# Shaping a nanobody interface on a PadR family regulator

A tyrosine on a β-strand, offering both an aromatic face and a hydroxyl group, marks the binding site on this PadR family transcriptional regulator from Nostocaceae. The site also takes in loops and charged helical surfaces. All structures and binding effects described here are computed rather than measured, so however plausible, they remain predictions.

Target sequence: MAKHQFLLSSLEQDLLTLLRSHNGFYGLEILNVINQVRSKYKIKLLTCGSLYTTLGRMETQNFITSISSKTEKTPRRRYYTISQSGEEALKLIEEYRDRLASWSK

Starting nanobody (VHH) sequence: QVQLVESGGGLVQAGGSLRLSCAASRSDYRLNYAGWYRQAPGKQRELVADISGFGSTDYADSVKGRFTIARDNAKNTAYLQMNSLKPEDTAVYYCNAILQRRGSIQLWGQGTQVTVSS

Predicted starting complex, target first:
């Protein structure tokens, strides 16, 4: 685990929150679920480009992993799941927010 | 320790049917993603069918219309219904799954033989 403090973007926190409870989704499924929720709260919809850029970065940071169902050269789906590091990162952010809420002199 | 338990393989005549099952050995692990792969002698392992955590399915072209993958969340089990079997379907079939308890892990089953005779 890297020792440095890190801040998750709003989208990164949303993705980790979703995948902590609903793993094994592929990208279009993730997009549709987030946008169904965002639409209910009148939040700007997530684009495919923004999603895949963020998923790629989070995988490089080891916050998520993916399984490709590829065989020979046939294109296949990529299924995402939260890693242990991703769960720990989300818990750290939740703890940080709890400390802010409970702060006293 | 958790394992994937596969069942339902065997010997069947061409045109027949088999139903493969894949379940976690421990009930405190939730089966989410599940995929069936097969490997014939001298060939690479290939995807047959899979089902996402959401429930979306995907099939290899060679089995479309003949095989059906499903997940029964109440029984925590994935199934591969194989109809209209052909000798070309002869292979060892492996279950690959993501299991969730607190985090998640990916596992492969040990494989089950399916043999289709003419």
């Amino acid at each position: 685990m890297a020792k440095h403090q890190f801040l998750l973007s709003s989208l990164e926190q949303d993705l980790l929150t979703l995948l902590r409870s609903h793993n094994g989704f592929y990208g279009l499924e993730i997009l549709n679920v987030i946008n169904q929720v965002r639409s209910k709260y009148k939040i700007k919809l997530l684009t495919c480009g923004s999603l895949y850029t963020t998923l790629g970065r989070m995988e490089t940071q080891n916050f998520i992993t993916s399984i490709s169902s590829k065989t020979e050269k046939t294109p296949r789906r990529r299924y995402y799941t939260i890693s242990q590091s991703g769960e720990e990162a989300l818990k750290l952010i939740e703890e940080y927010r709890d400390r802010l809420a409970s702060w006293s002199k | 320790q958790v394992q994937l338990v596969e069942s339902g393989g065997g010997l069947v005549q061409a045109g027949g049917s088999l139903r493969l099952s894949c379940a976690a050995s421990r009930s405190d692990y939730r089966l989410n993603y599940a995929g069936w792969y097969r490997q014939a002698p001298g060939k690479q392992r290939e995807l047959v069918a899979d089902i996402s955590g959401f429930g979306s399915t995907d099939y290899a072209d060679s089995v479309k219309g003949r095989f059906t993958i499903a997940r029964d969340n109440a029984k925590n089990t994935a199934y591969l219904q194989m109809n209209s079997l052909k000798p070309e379907d002869t292979a060892v079939y492996y279950c690959n799954a993501i299991l969730q308890r607190r985090g998640s892990i990916q596992l492969w089953g040990q494989g089950t033989q399916v043999t289709v005779s003419s």

That tyrosine, target Y79, initially meets binder Y33, D50 and S52. Of the nanobody's binding loops, CDR1 lies by target N23 and Y79, CDR2 stretches from G24 and E29 to R76 and R77, and CDR3 reaches R20, N23, I67 and T81. Each round applies changes to the template, meaning the best design so far, and is compared with it.

## Round 1: T57S, D58Y, G103Q

With T57S and D58Y in CDR2 and G103Q in CDR3, computed binding goes down sharply. In the template, D58 forms a salt bridge with target R76, and the T57 backbone hydrogen-bonds to target R77. Losing the negative charge is a plausible cause, but the variant cannot be placed reliably on the target, and the changes are not tested separately.

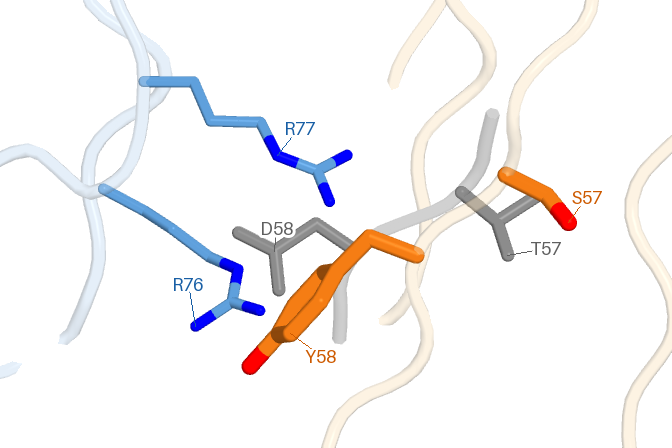
D58Y and T57S beside target R76 and R77, with old side chains in gray, new ones in orange and target residues in blue. The close-ups each come from a single predicted structure, whose polar contacts are dashed; the text counts only contacts that most of the models share.

## Round 2: F54D

F54D in CDR2 makes a much poorer predicted binder. The original ring rests against target F25 and E29, whereas the variant has no dependable binding geometry. Aspartate probably gives up nonpolar contact with F25 while bringing a negative charge close to that of E29.

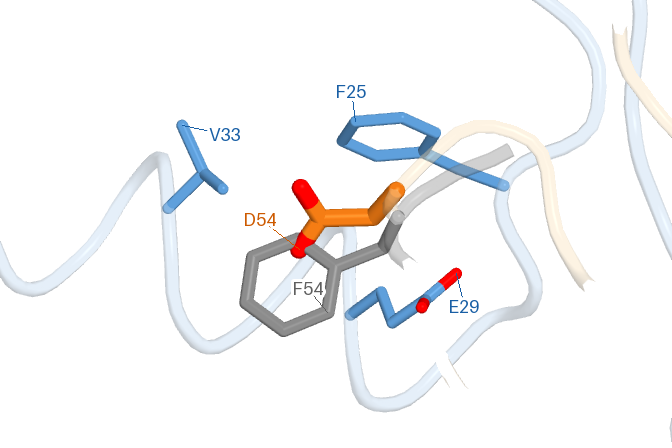
F54D with target F25, E29 and V33.

## Round 3: N32D, G53E, D58E

Computed binding drops steeply when N32D in CDR1 accompanies G53E and D58E in CDR2. Beforehand, N32 touches target N23, G53 makes a backbone-to-backbone hydrogen bond with target G24, and D58 pairs with target R76. No trustworthy complex emerges afterward. Crowding at position 53, added negative charge and a longer acid at 58 could each contribute.

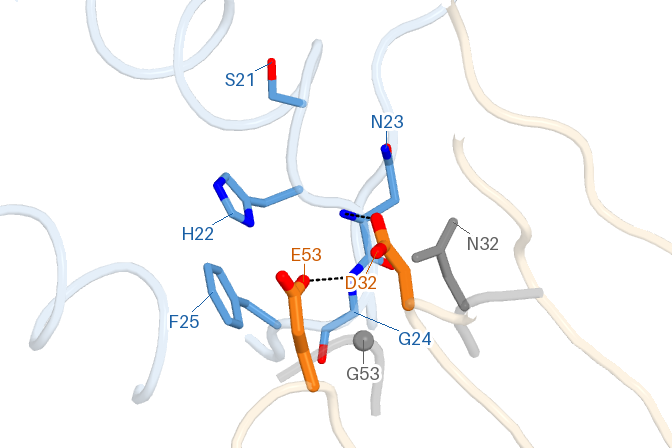
G53E and N32D along target residues S21 to F25.

## Round 4: G53T

On its own, G53T gives a far poorer predicted binder. Threonine keeps the backbone bond to target G24, adds hydrogen bonds to the N23 and G24 backbone, and touches F25. Nearby, binder S56 loses its bond to target E29. These contacts do not readily explain so large a decline; the CDR2 turn may need a shape that glycine adopts more easily.

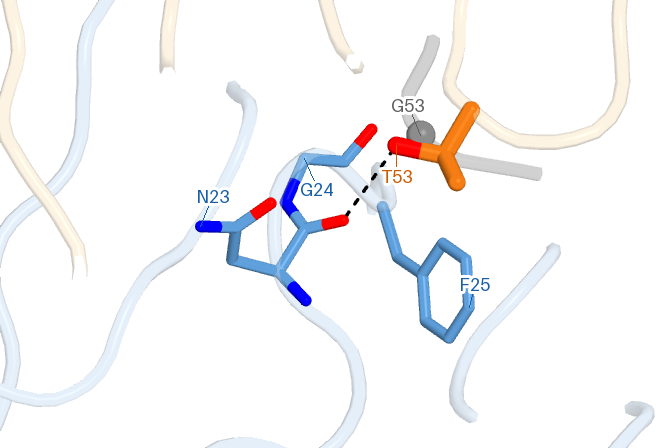
G53T next to target N23, G24 and F25.

## Round 5: Y33T

Y33T in CDR1 sends computed binding far down. The binder's tyrosine lies against target Y79, and without it the nanobody's placement becomes uncertain. A short, branched threonine probably cannot cover the surface that the ring does.

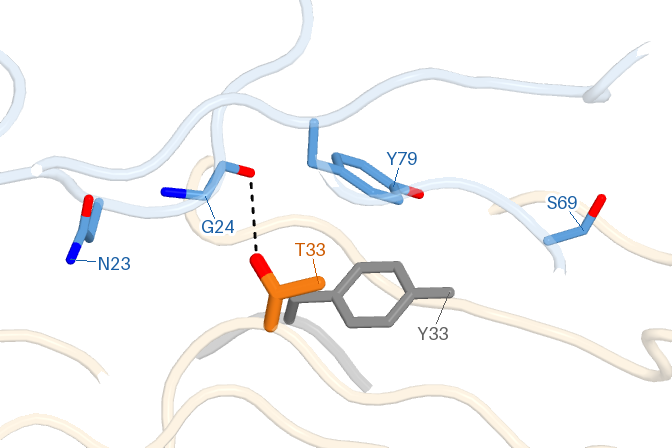
Y33T with target N23, G24, S69 and Y79.

## Round 6: S56R, T57S, Y59F

The design carrying S56R, T57S and Y59F, all in CDR2, is a much poorer predicted binder. In the template, S56 hydrogen-bonds to target E29, the T57 backbone bonds to target R77, and Y59 only grazes target R76. The new contacts cannot be read with confidence. Arginine could complement E29, but it may be too bulky here or be repelled by R77, and the other changes may share the blame.

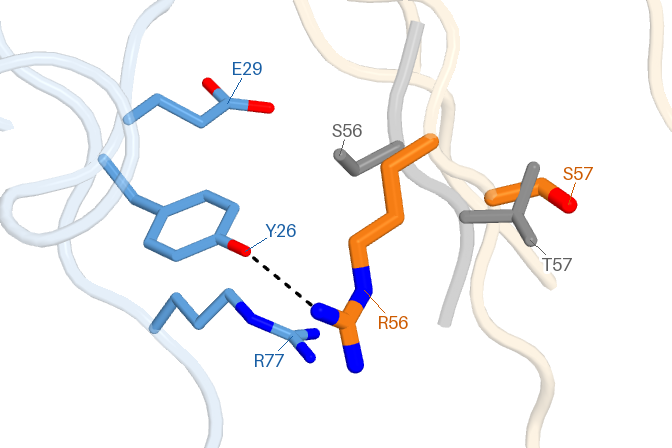
S56R and T57S near target Y26, E29 and R77.

## Round 7: F54L, G103W, Q106E

With F54L in CDR2 and G103W and Q106E in CDR3, computed binding goes up, and this design becomes the template. G103 hardly reaches target E87, whereas W103 spreads across S83, Q84 and E87, where a loop runs into a helix. L54 retains contact with target F25 and E29, as E106 does with I67, while binder S56 switches its hydrogen bond from target E29 to R77. Surface buried by the broad indole ring is an appealing explanation, although this round does not isolate it.

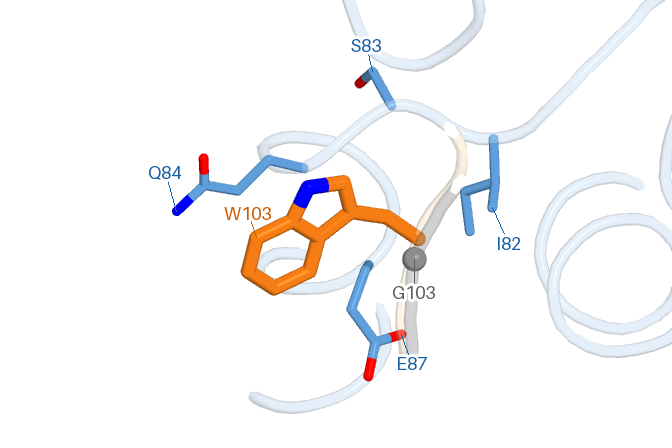
G103W beside target I82, S83, Q84 and E87.

## Round 8: G53F, D58Y, W103S

Combining G53F, D58Y and W103S yields a far poorer predicted binder. The changes put a ring where glycine approaches target G24, remove the charge that pairs with target R76, and take the indole away from target S83, Q84 and E87. Any of these could be costly, and no reliable model of the complex distinguishes among them.

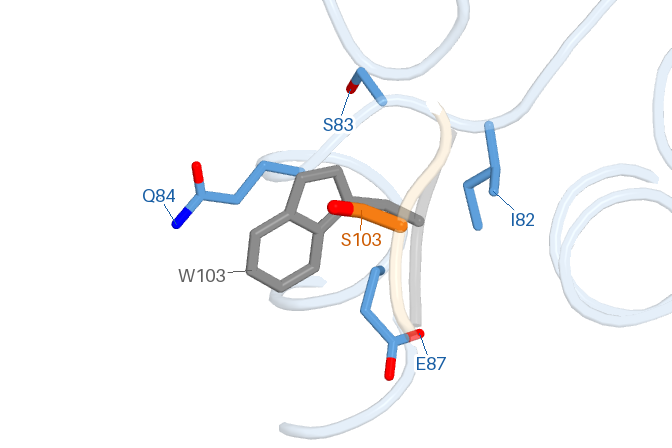
W103S, with the variant laid onto the template's pose, near target I82, S83, Q84 and E87.

## Round 9: N32V, D58N, R102L

Computed binding falls a long way with N32V, D58N and the CDR3 change R102L. V32 still touches target N23, and L102 removes a positive charge near target K91. N58 stays against target R77 but cannot form the salt bridge with R76, which suggests that the charge matters. The cause remains open, since binder D50 also loses its bond to target S69, and binder W103 its contact with E87.

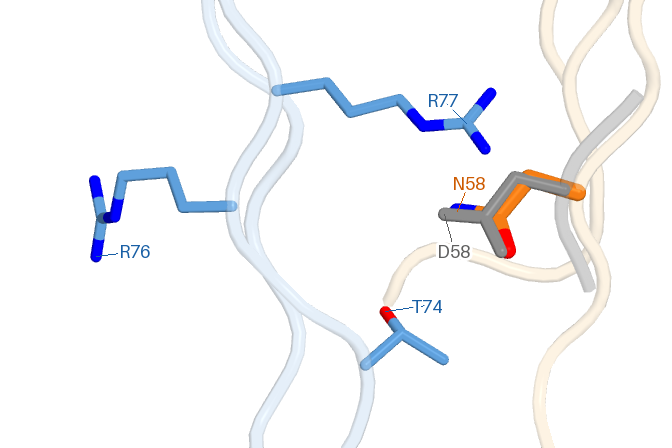
D58N with target T74, R76 and R77.

## Round 10: Q100F

Q100F in CDR3 produces a poorer predicted binder. Glutamine hydrogen-bonds to target N23 and to the backbone of R20. Phenylalanine lies against the same residues but has no polar group, so contact alone apparently does not make up for the amide's bonds.

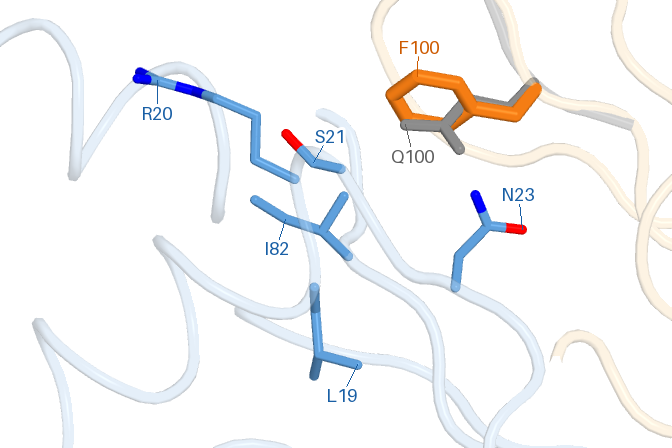
Q100F among target L19, R20, S21, N23 and I82.

## Round 11: S56Y

After S56Y in CDR2, computed binding goes down sharply. Serine's hydrogen bond to target R77 gives way to ring contacts with target Y26 and E29. Farther off, binder D50 loses its bond to target S69 and binder W103 parts from target E87, hinting that the larger side chain fits only by disturbing the wider interface.

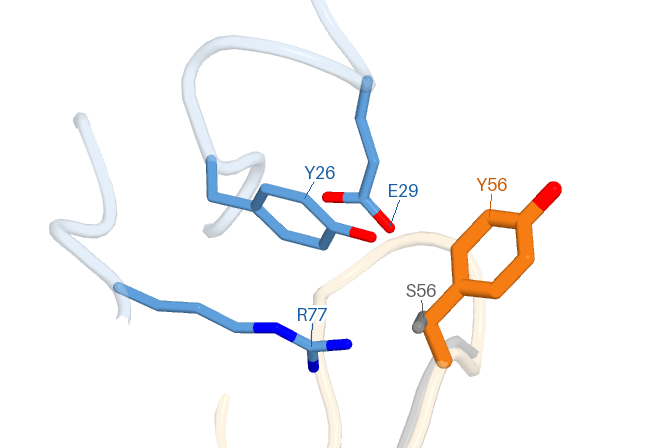
S56Y beside target Y26, E29 and R77.

## Round 12: Y33L

The Y33L variant is a much poorer predicted binder. In this template, Y33 lies against both I67 and Y79 of the target, and its replacement leaves no convincing bound arrangement. Leucine is hydrophobic, so the position seems to need something more, perhaps the reach or flat face of a ring.

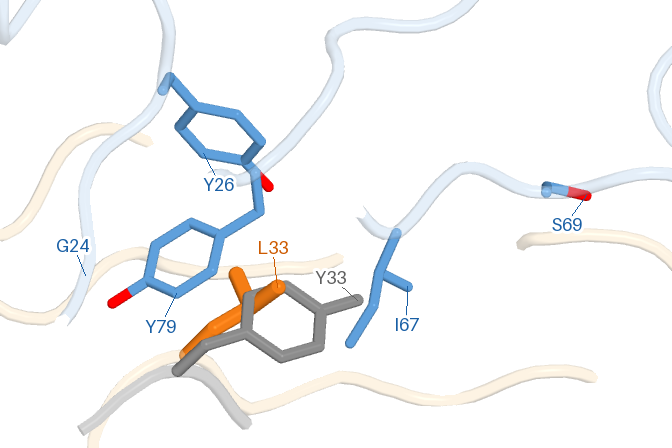
Y33L with target G24, Y26, I67, S69 and Y79.

## Round 13: G53I, Q100L

Together, G53I and Q100L bring computed binding far down. Isoleucine adds branched bulk where the binder backbone meets target G24, and leucine lacks the amide that bonds to target R20 and N23. The variant's position is too uncertain to inspect, but the result agrees with the single changes in rounds 4 and 10.

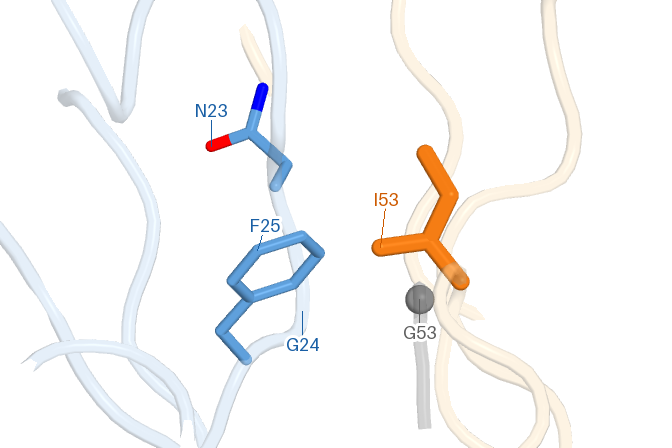
G53I, with the variant overlaid on the template's pose, by target N23, G24 and F25.

## Round 14: Y33V

Y33V results in a far poorer predicted binder. As with threonine and leucine here, the nanobody finds no well-defined position on the target. Valine is probably too short to span target I67 and Y79 as tyrosine does.

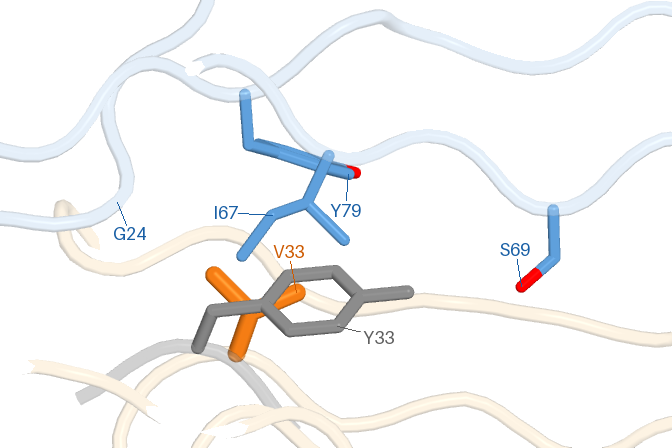
Y33V near target G24, I67, S69 and Y79.

## Round 15: L54F

The reversion L54F leaves computed binding about the same, and the template keeps leucine. Both side chains rest on target F25 and E29, and phenylalanine also reaches V33 with no evident benefit. Either hydrophobic residue seems adequate, implying that the gain in round 7 comes from G103W, Q106E or both.

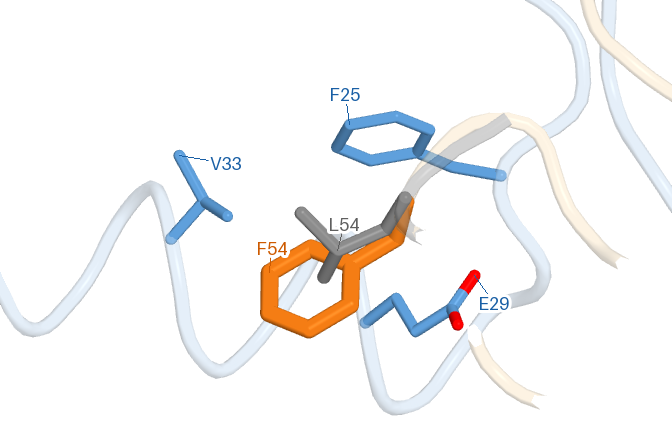
L54F with target F25, E29 and V33.

## Round 16: N32G, S56N

Pairing N32G in CDR1 with S56N in CDR2 makes a better predicted binder, and both changes carry forward. G32 gives up most of the contact with target N23. Where serine bonds to target R77, N56 hydrogen-bonds to E29 and nestles against it and Y26. Binder framework residue Y37 also engages target K70 and T71, although hydrogen bonds to target S69 and T81 disappear. Asparagine may offer useful polar reach without the bulk of tyrosine, but its share cannot be separated from that of glycine.

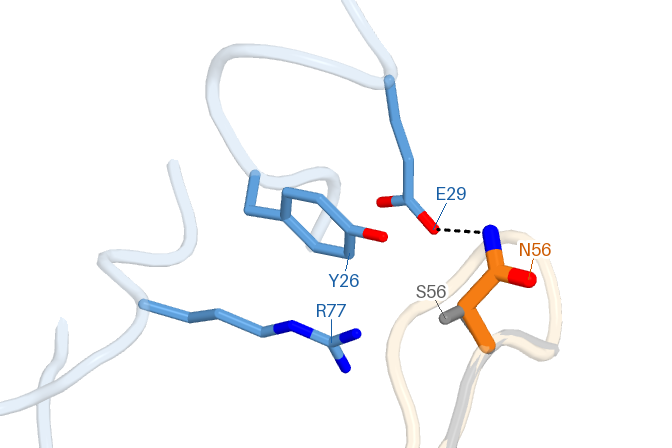
S56N next to target Y26, E29 and R77.

## Round 17: Q100F

When Q100F is made in the updated template, computed binding goes down steeply. Here glutamine hydrogen-bonds to target N23 and the backbone of L19 and R20, whereas the ring merely leans on R20 and N23. Binder R102 also loses a salt bridge to target E87, and W103 loses contact with that residue. This wider disturbance of CDR3 may explain why the penalty exceeds that in round 10.

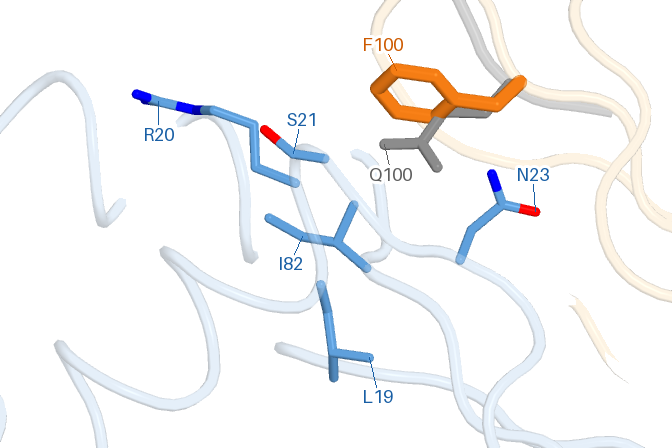
Q100F with target L19, R20, S21, N23 and I82.

## Round 18: S52V

S52V in CDR2 gives a much poorer predicted binder. Serine sits against target Y26 and Y79 while hydrogen-bonding to E29. Valine has no hydroxyl and may crowd those rings, though the modelled complex is too doubtful to confirm this.

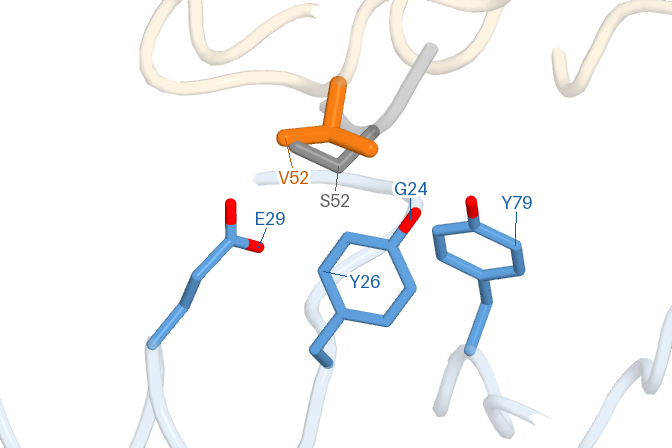
S52V among target G24, Y26, E29 and Y79.

## Round 19: I98L

Computed binding goes up with I98L in CDR3, and the change is kept. Leucine preserves the contacts with target I67 and T81, while its backbone gains a hydrogen bond to target N23. Binder S104 also recovers its bond to T81. Moving the side-chain branch away from the backbone may let the loop settle more closely.

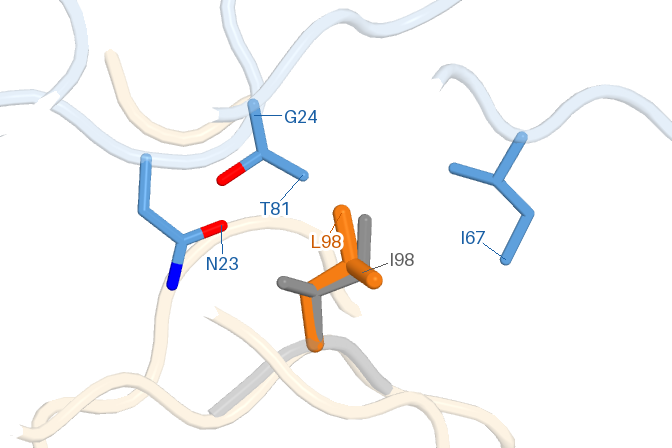
I98L beside target N23, G24, I67 and T81.

## The resulting design

The best design overall comes from round 19 and is a far better predicted binder than the starting nanobody. It carries N32G, F54L, S56N, I98L, G103W and Q106E.

Final sequence: QVQLVESGGGLVQAGGSLRLSCAASRSDYRLGYAGWYRQAPGKQRELVADISGLGNTDYADSVKGRFTIARDNAKNTAYLQMNSLKPEDTAVYYCNALLQRRWSIELWGQGTQVTVSS

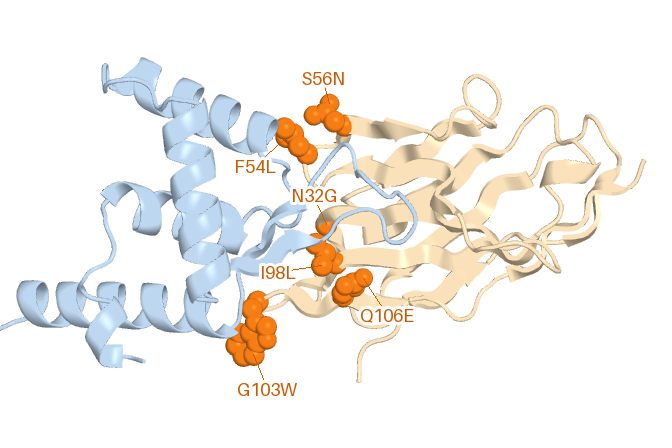
The whole final complex, with the target in pale blue, the binder in pale orange and side chains that differ from the start as orange spheres.

## What this target wants from a binder

Around target Y79, G24 and E29, the predictions favor a tyrosine at binder position 33, a small hydroxyl-bearing serine at 52 and glycine at 53. Binder D50 also bonds to Y79 but is never varied. Position 54 suits a hydrophobic leucine or phenylalanine against target F25. In CDR3, leucine is preferred to isoleucine at 98, over target I67 and T81, and glutamine at 100 supplies hydrogen bonding to the target backbone around R20.

Other preferences rest on combined changes and are less certain. They are aspartate at 58 opposite target R76, asparagine at 56 by target E29 together with glycine at 32, and tryptophan at 103 against target I82, S83, Q84 and E87 together with glutamate at 106.

The predictions argue against smaller, nonaromatic residues at 33, valine at 52, added side chains at 53, a negative charge at 54, bulky residues at 56 and nonpolar replacements at 100. Overall, they favor keeping CDR2 compact and its polar contacts intact, with room for a large ring where CDR3 meets the target helix.